# Shaping a minibinder for a cyanobacterial FHA domain

The target is an FHA domain-containing protein from Cyanophyceae. Its site combines strand residues, several of them charged, with neighbouring loops that offer both polar and nonpolar surfaces.

Target sequence: MVSAAPPTPNPIPELSRPPASRPPMPAGATQIQLAVARLLHERTNTIVDLPTNLNLVHIGKPNDRIPPDIDVSGFPDSDVVSRVHADIRIDPDGYYLEDTGSANGTYVNSQPLRPGDRYRLRAGDRIALGKEDKVSFIFQPG

Starting binder, a helical chain of 66 residues: SEREYREFREDYRKYPEIRRYLIRQFKREMPDPESLRRLREAEGDEEELIRLLYEFYLEYIRRRRQ

Structure prediction before any mutation:
């Protein structure tokens, strides 16, 4: 699915999946979504769960020094993403996004993060790795 | 090992985002004045800086992956 939906700046793709805030239900089951934080990749409508066993989650592409916990190399246009691009810190009081020195920057709701600044993520925040929304996610704390 | 250090140094020089990341994480994890002084002194000598950041990487990045 994918098609490009009719334009808005951040369309939800027409994949067979429901909107990102509710995962698909298994056939024949009623399910209450457990509180697992996730990133919904906007263009492909793919959900990426944050690891539950880490308090610092690396986002980027494969490399031998600081390998990513969330590897975005399989998403379209990931060439704009640095190998070591951003971190999400998981603290008891919330989730904090930080650009860790990326070449093309990290954006939340179209506002650039300064490298090293910690931004407290809120439900529905839109995270873009690099400009022009080429690789972007909606944050879903659960 | 010395081989592992050489591989680390090659990547450090090849990917500037690794250096930027390690310096930021060093300051964040070790904000005490003594550690920050060691970092400032090492910034005057690239080989010393790489060695300091390698030690930090082993202790705080690689060891604490899980």
């Amino acid at each position: 699915m994918v098609s490009a939906a009719p334009p808005t700046p951040n369309p939800i793709p027409e994949l067979s999946r429901p909107p990102a805030s509710r995962p698909p239900m298994p056939a024949g089951a009623t399910q209450i979504q457990l509180a697992v934080a996730r990133l919904l990749h906007e263009r492909t409508n793919t959900i990426v769960d944050l690891p539950t066993n880490l308090n610092l989650v690396h986002i980027g592409k494969p490399n031998d020094r600081i390998p990513p916990d969330i590897d975005v190399s399989g998403f379209p246009d990931s060439d704009v993403v640095s190998r070591v691009h951003a971190d999400i810190r998981i603290d008891p009081d919330g989730y904090y996004l930080e650009d860790t020195g990326s070449a093309n920057g990290t954006y939340v709701n179209s506002q650039p993060l300064r490298p090293g600044d910690r931004y407290r993520l809120r439900a529905g925040d839109r995270i873009a790795l690099g400009k022009e929304d080429k690789v972007s996610f909606i944050f879903q704390p659960g | 090992s010395e081989r592992e250090y050489r591989e680390f140094r090659e990547d450090y020089r090849k990917y500037p985002e690794i250096r930027r990341y390690l310096i930021r994480q060093f300051k964040r994890e070790m904000p005490d004045p003594e550690s920050l002084r060691r970092l400032r002194e090492a910034e005057g000598d690239e080989e010393e800086l790489i060695r300091l950041l390698y030690e930090f990487y082993l202790e705080y990045i690689r060891r604490r992956r899980q």

Nothing here is measured in the laboratory: structures and binding effects alike are computed predictions. Each step makes one or two swaps in the template, the best design so far, and is compared with it.

## 1. R24I and Q25R

Q: What do R24I and Q25R, neighbours in helix 2, do?

A: Predicted affinity increases, and this design becomes the template. Ile24 keeps the old arginine's packing on target Pro115 and Gly116 and adds Thr100. Where Gln25 only grazed target Asp87 and Glu98, Arg25 forms salt bridges with both and rests against Leu56, despite the like charge of nearby Arg89. Better nonpolar packing and charge pairing may both contribute.

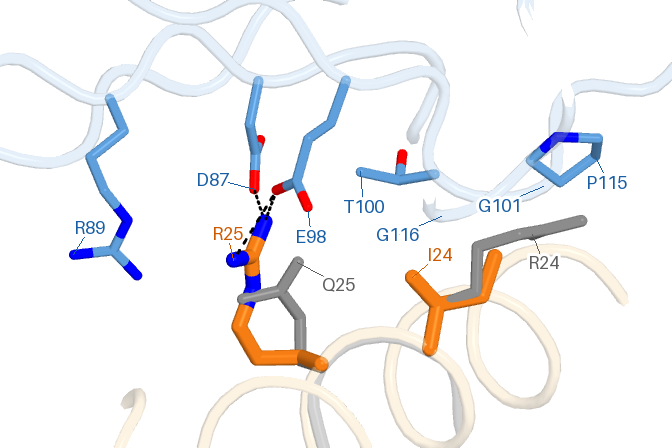
R24I and Q25R near target Asp87, Glu98, Thr100 and Pro115, with the old binder overlaid on the new pose; old side chains are gray, new ones orange and target residues blue. Only one of the repeated predictions is pictured each time, with dashes for its possible hydrogen bonds; the text follows the consensus of the predictions, so the two can differ.

## 2. D11F and R65M

Q: How does D11F in helix 1 fare alongside R65M in helix 4?

A: The pair is predicted to bind worse. Phe11 trades a salt bridge with target Arg65 for packing on that residue and Asn63. Binder Met65 lies against target Ile66 and Pro67, but loses the arginine's salt bridge to Asp69 and hydrogen bonds to His58 and the Leu56 backbone. Either loss could be responsible.

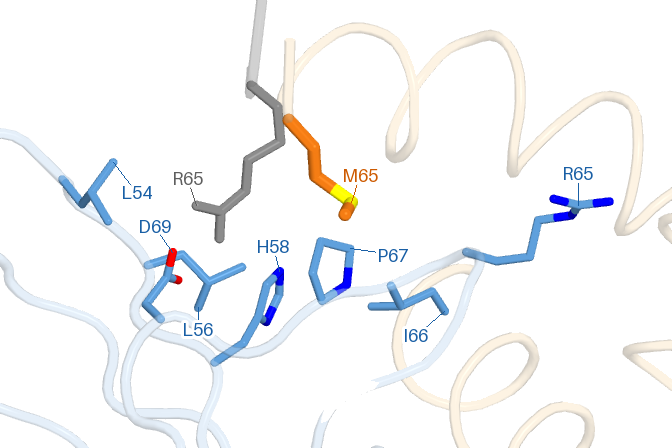
R65M beside target Leu56, His58, Ile66, Pro67 and Asp69.

## 3. E17V and R25W

Q: What follows from E17V and R25W, both in helix 2?

A: Predicted affinity decreases sharply. The binder cannot be placed reliably, so its new contacts are unknown. Glu17 had packed on target Val84, and tryptophan cannot replace the salt bridges of Arg25 to target Asp87 and Glu98.

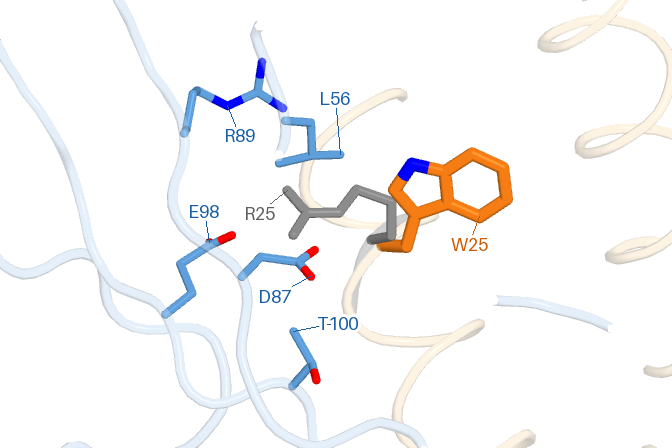
R25W overlaid on the earlier pose, near target Leu56, Asp87 and Glu98.

## 4. E17L and R25A

Q: And E17L with R25A, at the same positions?

A: This variant is far inferior by the score, again without a trustworthy pose. Small alanine, like bulky tryptophan, offers no charge to the target's acidic pair. That suggests charge matters, but both variants also remove binder Glu17.

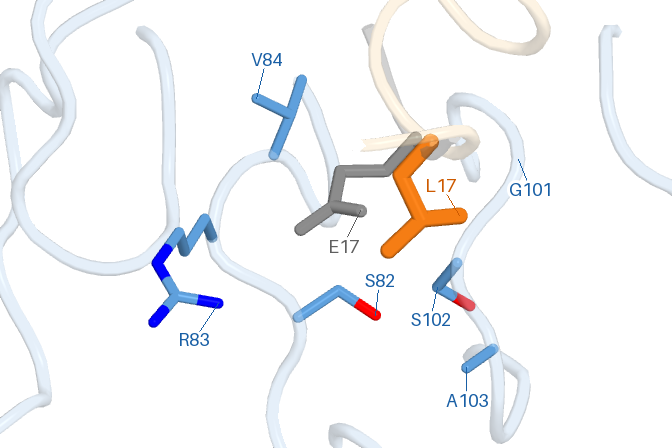
E17L overlaid on the earlier pose, near target Ser82, Arg83 and Val84.

## 5. F26L and M30I

Q: What about F26L in helix 2 and M30I in the following loop?

A: Predicted affinity is essentially unchanged, and the template stays. Neither position touches the target consistently, before or after, and both remain hydrophobic. Contacts shift elsewhere with no clear net effect.

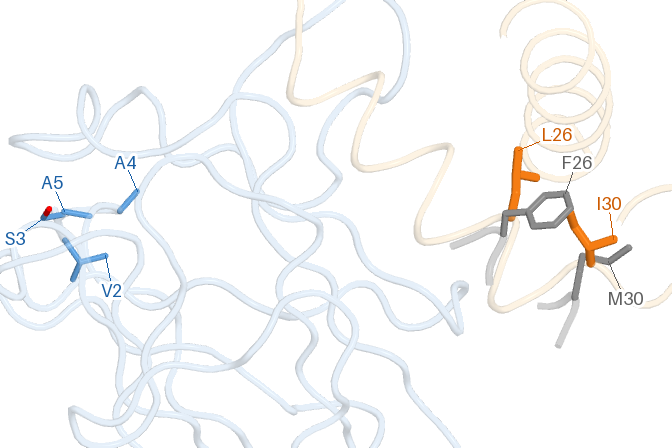
M30I and F26L, with target Val2, Ser3, Ala4 and Ala5.

## 6. I18F and R28Q

Q: How do I18F and R28Q in helix 2 compare with the template?

A: The design is predicted to bind better, and both swaps are carried forward. Ile18 packed on target Arg65; the larger Phe18 reaches Ile66 as well. Gln28 gives up a salt bridge to target Glu98 but keeps the hydrogen bond to the Gly116 backbone, and no longer sets a positive charge beside Arg118. Wider packing, reduced repulsion or both may explain the gain.

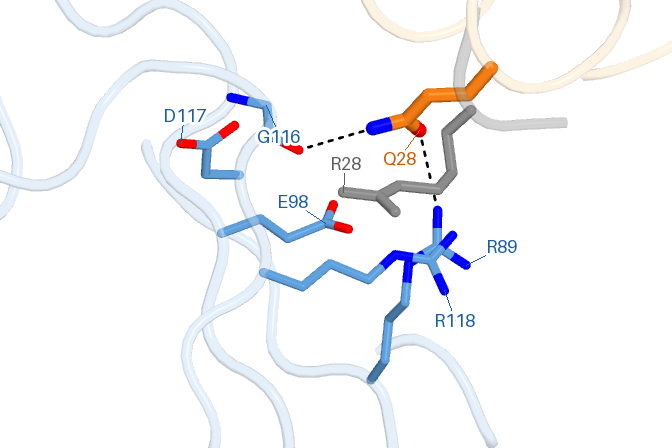
R28Q near target Glu98, Gly116 and Arg118.

## 7. R25K

Q: What happens with R25K, which keeps the positive charge?

A: Predicted affinity decreases. Lys25 still bridges target Asp87 and Glu98 and still lies near Arg89, so the contacts do not explain the difference. Arginine's broad guanidinium group may engage two carboxylates better than lysine's single amino group.

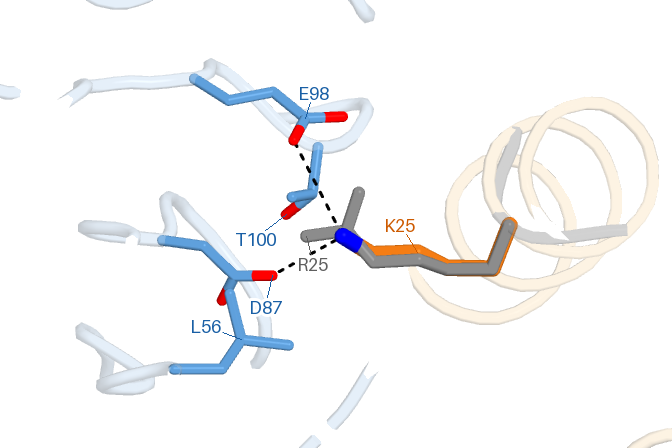
R25K near target Asp87 and Glu98, with the old binder overlaid on the new pose.

## 8. E17Y and R20W

Q: What comes of placing two aromatics in helix 2, E17Y and R20W?

A: The variant is predicted to bind much worse, and its placement is uncertain. In the template, Glu17 packs on target Ser82 and Val84 and holds Arg83 by a salt bridge and a backbone hydrogen bond. Binder Arg20 hydrogen-bonds to the target's Gly101 backbone. Bulky rings may suit these polar contacts poorly.

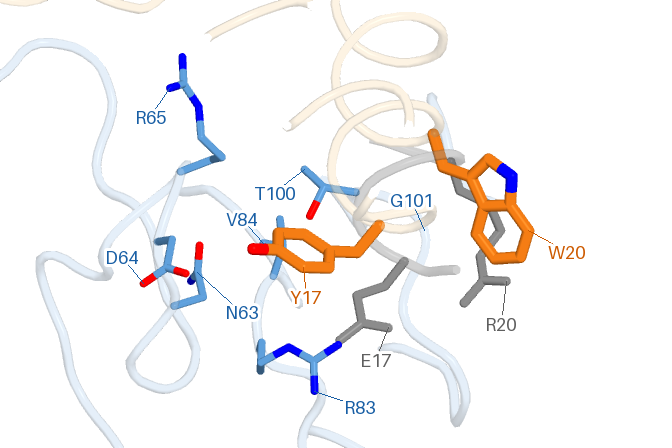
E17Y and R20W near target Arg83, Val84, Thr100 and Gly101.

## 9. D11Y and E17D

Q: How does the binder respond to D11Y with E17D?

A: Predicted affinity decreases steeply. Tyr11 packs on target Arg65 without the aspartate's salt bridge. Asp17 hydrogen-bonds to the backbone of target Arg83 and Val84, but loses the Arg83 salt bridge and the packing on Ser82 and Val84. Glutamate's extra length may matter, although the tyrosine could share the blame.

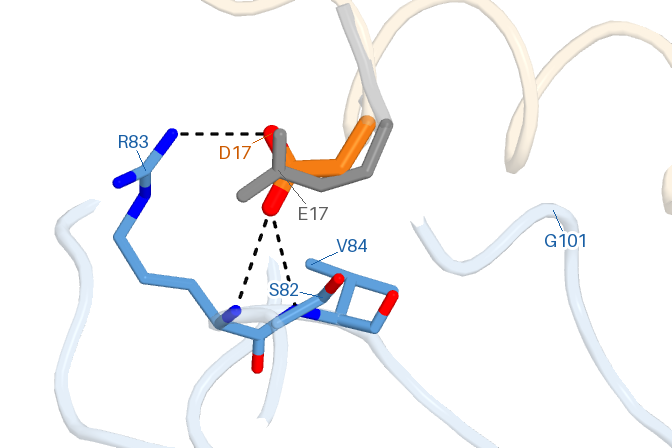
E17D beside target Ser82, Arg83 and Val84.

## 10. E17I and R65Y

Q: What is the effect of E17I together with R65Y?

A: By the score it is far inferior, and the binder shifts position. Ile17 packs on target Asn63, Arg83 and Val84 but has neither of glutamate's polar links to Arg83. Binder Tyr65 touches target Leu54, abandoning the Asp69 salt bridge and the Leu56 backbone bond. Nonpolar contact apparently does not make up for these polar anchors.

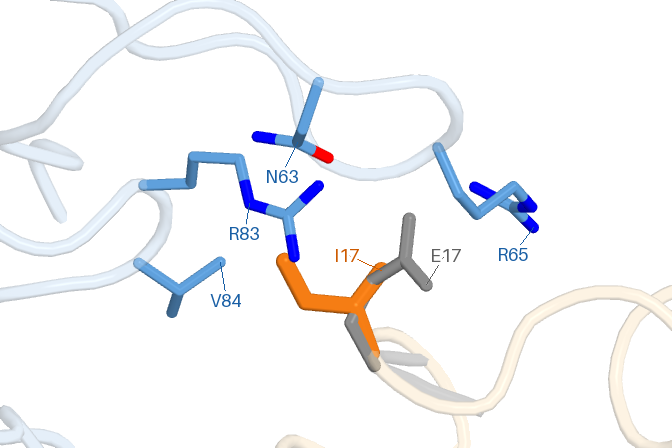
E17I near target Asn63, Arg83 and Val84, with the old binder overlaid on the new pose.

## 11. R25G and Q28T

Q: Where do R25G and Q28T leave the design?

A: It is predicted to bind far worse, with no dependable pose. Glycine removes the side chain that bridged target Asp87 and Glu98, and tends to destabilize helices. Threonine may be too short for the bond Gln28 made to the target's Gly116 backbone.

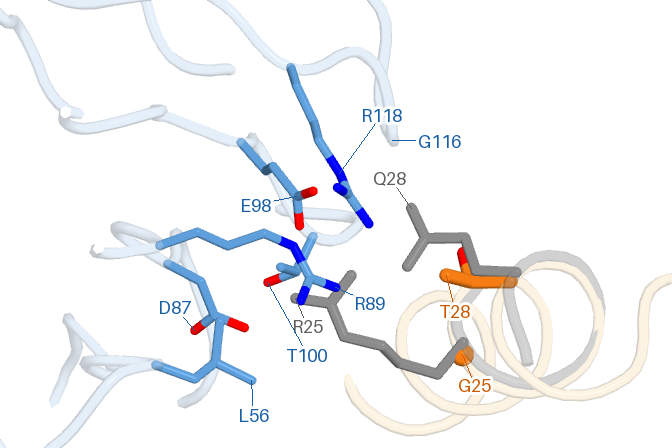
Q28T and R25G overlaid on the earlier pose, near target Asp87, Glu98 and Gly116.

## 12. F8Y and Y21M

Q: What do F8Y in helix 1 and Y21M in helix 2 bring?

A: Predicted affinity holds about level, so the template stays. Tyr8 only brushes target Arg65, where Phe8 packed. Met21 keeps tyrosine's packing on target Ile66, Val84 and Thr100, and the main-chain hydrogen bond with Thr100. Flexible methionine seems able to cover this largely nonpolar patch, though the two swaps could offset each other.

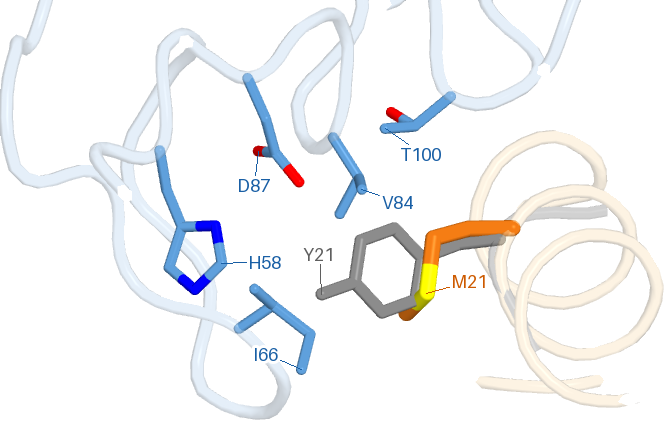
Y21M among target Ile66, Val84 and Thr100.

## 13. Y21R

Q: What about Y21R on its own?

A: A large decrease in predicted affinity follows, and no convincing pose emerges. Arginine would bring a charge to where tyrosine lay against target Ile66, Val84 and Thr100, and burying it there is probably costly.

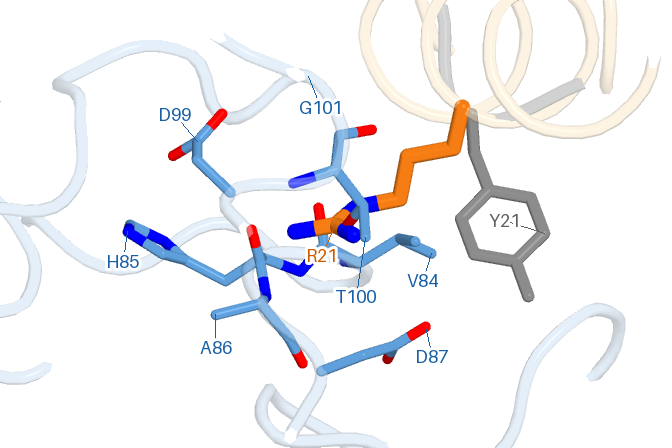
Y21R overlaid on the earlier pose, near target Val84, Asp87 and Thr100.

## 14. R20Q

Q: How does R20Q in helix 2 perform?

A: It is inferior by the score. Gln20 still packs on target Gly101 but loses the hydrogen bond to its backbone. With no other swap present, this points to a need for arginine's long reach as a donor.

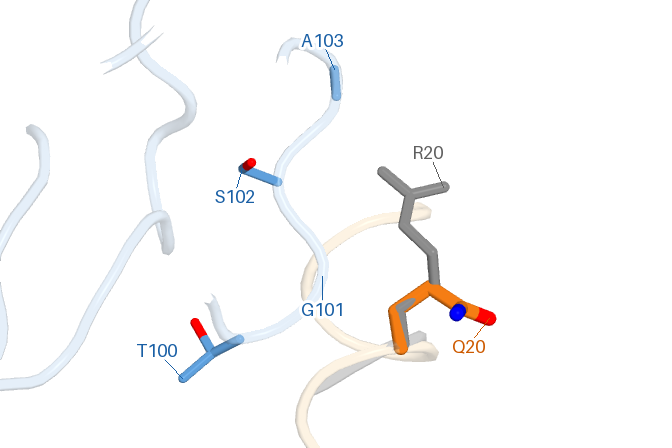
R20Q near target Thr100, Gly101 and Ser102.

## 15. D11F

Q: What does D11F do by itself?

A: Predicted affinity increases, giving a new template. Phe11 loses the salt bridge to target Arg65 but packs on it and on Asn63, while binder Glu7 now forms a salt bridge with that arginine. The ring probably adds surface while Glu7 takes over the charge pairing. In hindsight, R65M is the likelier liability in step 2, although the template has changed since.

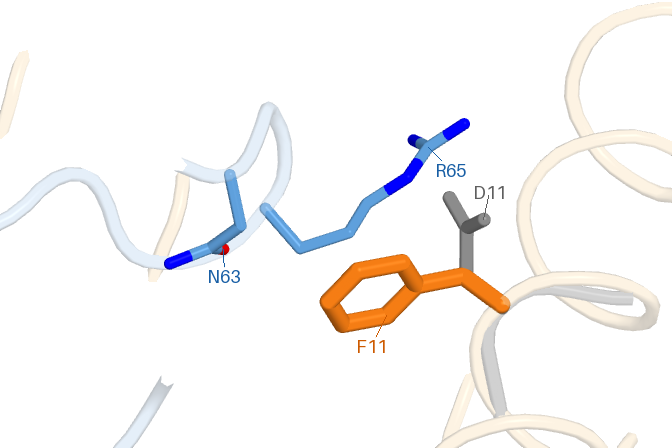
D11F beside target Asn63 and Arg65, with the old binder overlaid on the new pose.

## 16. E48L and E59R

Q: What results from E48L and E59R in helix 4?

A: The design is predicted to bind worse. Neither position makes a lasting target contact, before or after. Binder Ile24 loses its packing on target Gly116, but the contacts offer no clear explanation.

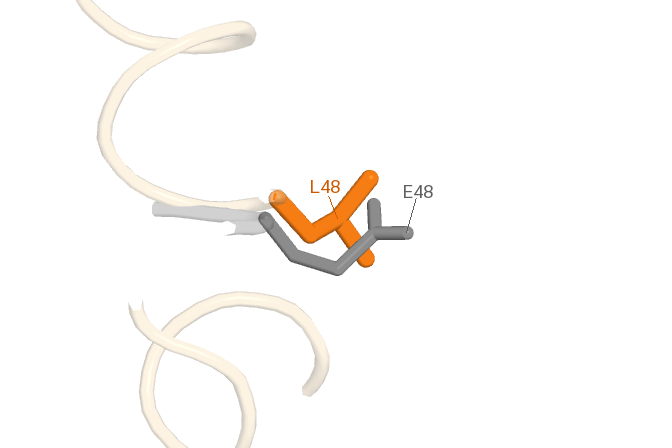
E48L, with no target residue close enough to draw.

## 17. Y21L

Q: How does Y21L fare in helix 2?

A: Predicted affinity decreases greatly. Leu21 keeps the same contacts with target Ile66, Val84 and Thr100, while binder Glu17 loses its hydrogen bond to the target's Arg83 backbone. That hardly accounts for so large a drop. Branched leucine may fit the patch less well than flat tyrosine or flexible methionine.

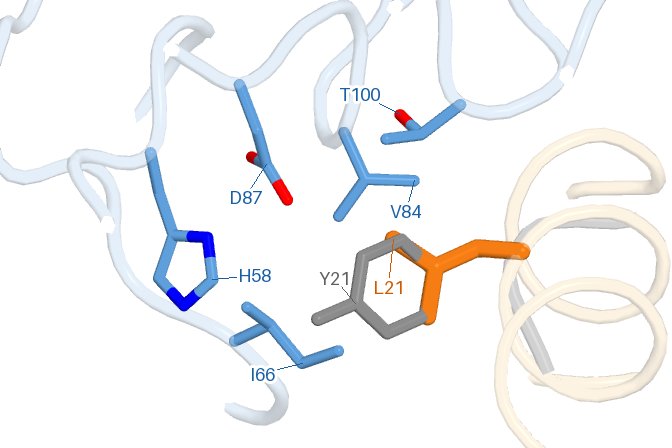
Y21L among target Ile66, Val84 and Thr100.

## 18. S1Q and F26Y

Q: What do S1Q at the binder's N-terminus and F26Y in helix 2 change?

A: The score is much the same, and neither swap is kept. Both positions remain without a persistent target contact.

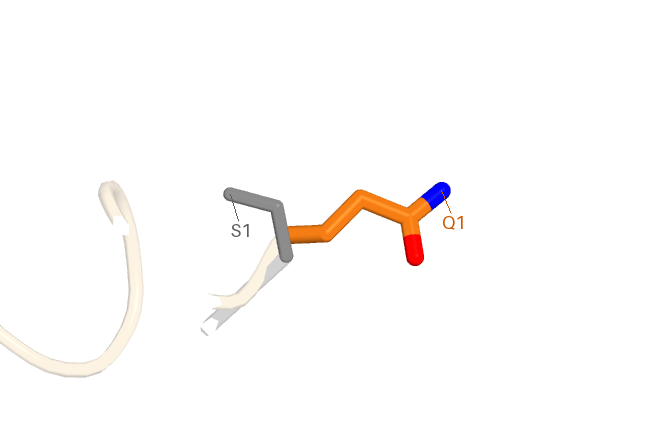
S1Q, with no target residue near enough to show.

## What this target wants

The best design is the template from step 15, carrying D11F, I18F, R24I, Q25R and R28Q. It is predicted to bind far better than the start, with a confidently modelled interface.

Final sequence: SEREYREFREFYRKYPEFRRYLIIRFKQEMPDPESLRRLREAEGDEEELIRLLYEFYLEYIRRRRQ

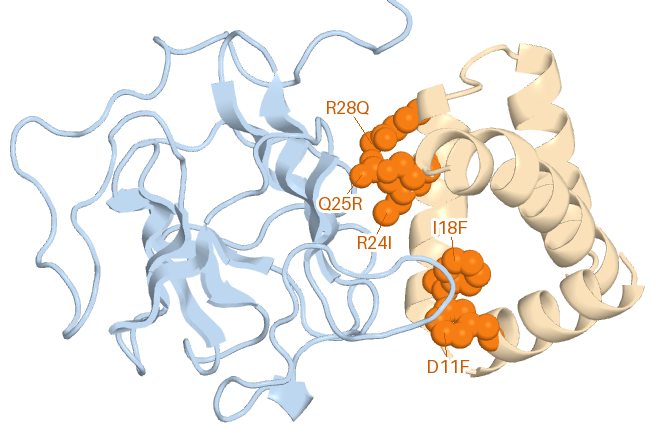
The final complex, with the target pale blue, the binder pale orange and side chains that differ from the start as orange spheres.

The predictions favor an interface carried mainly by helix 2, with nonpolar packing flanked by polar anchors. Binder Tyr21 covers target Ile66, Val84 and Thr100, with methionine a possible alternative. Ile24 extends the packing to target Pro115 and Gly116. Around target Arg65, the favored binder residues are Phe11, Phe18 and Tyr57 for packing and Glu7 for charge.

The favored anchors are long, polar side chains: binder Arg25 for target Asp87 and Glu98, Arg20 for the Gly101 backbone, Glu17 for the Ser82–Val84 loop, Gln28 for Glu98 and Gly116, and binder Arg65 for target His58 and Asp69. Support for positions 17, 18, 24, 28 and 65 comes only from paired swaps.

The predictions argue against arginine or leucine at binder position 21, glutamine at 20 and even lysine at 25. They also discourage replacing binder Glu17 or Arg65, and show no gain from the swaps tried away from the interface.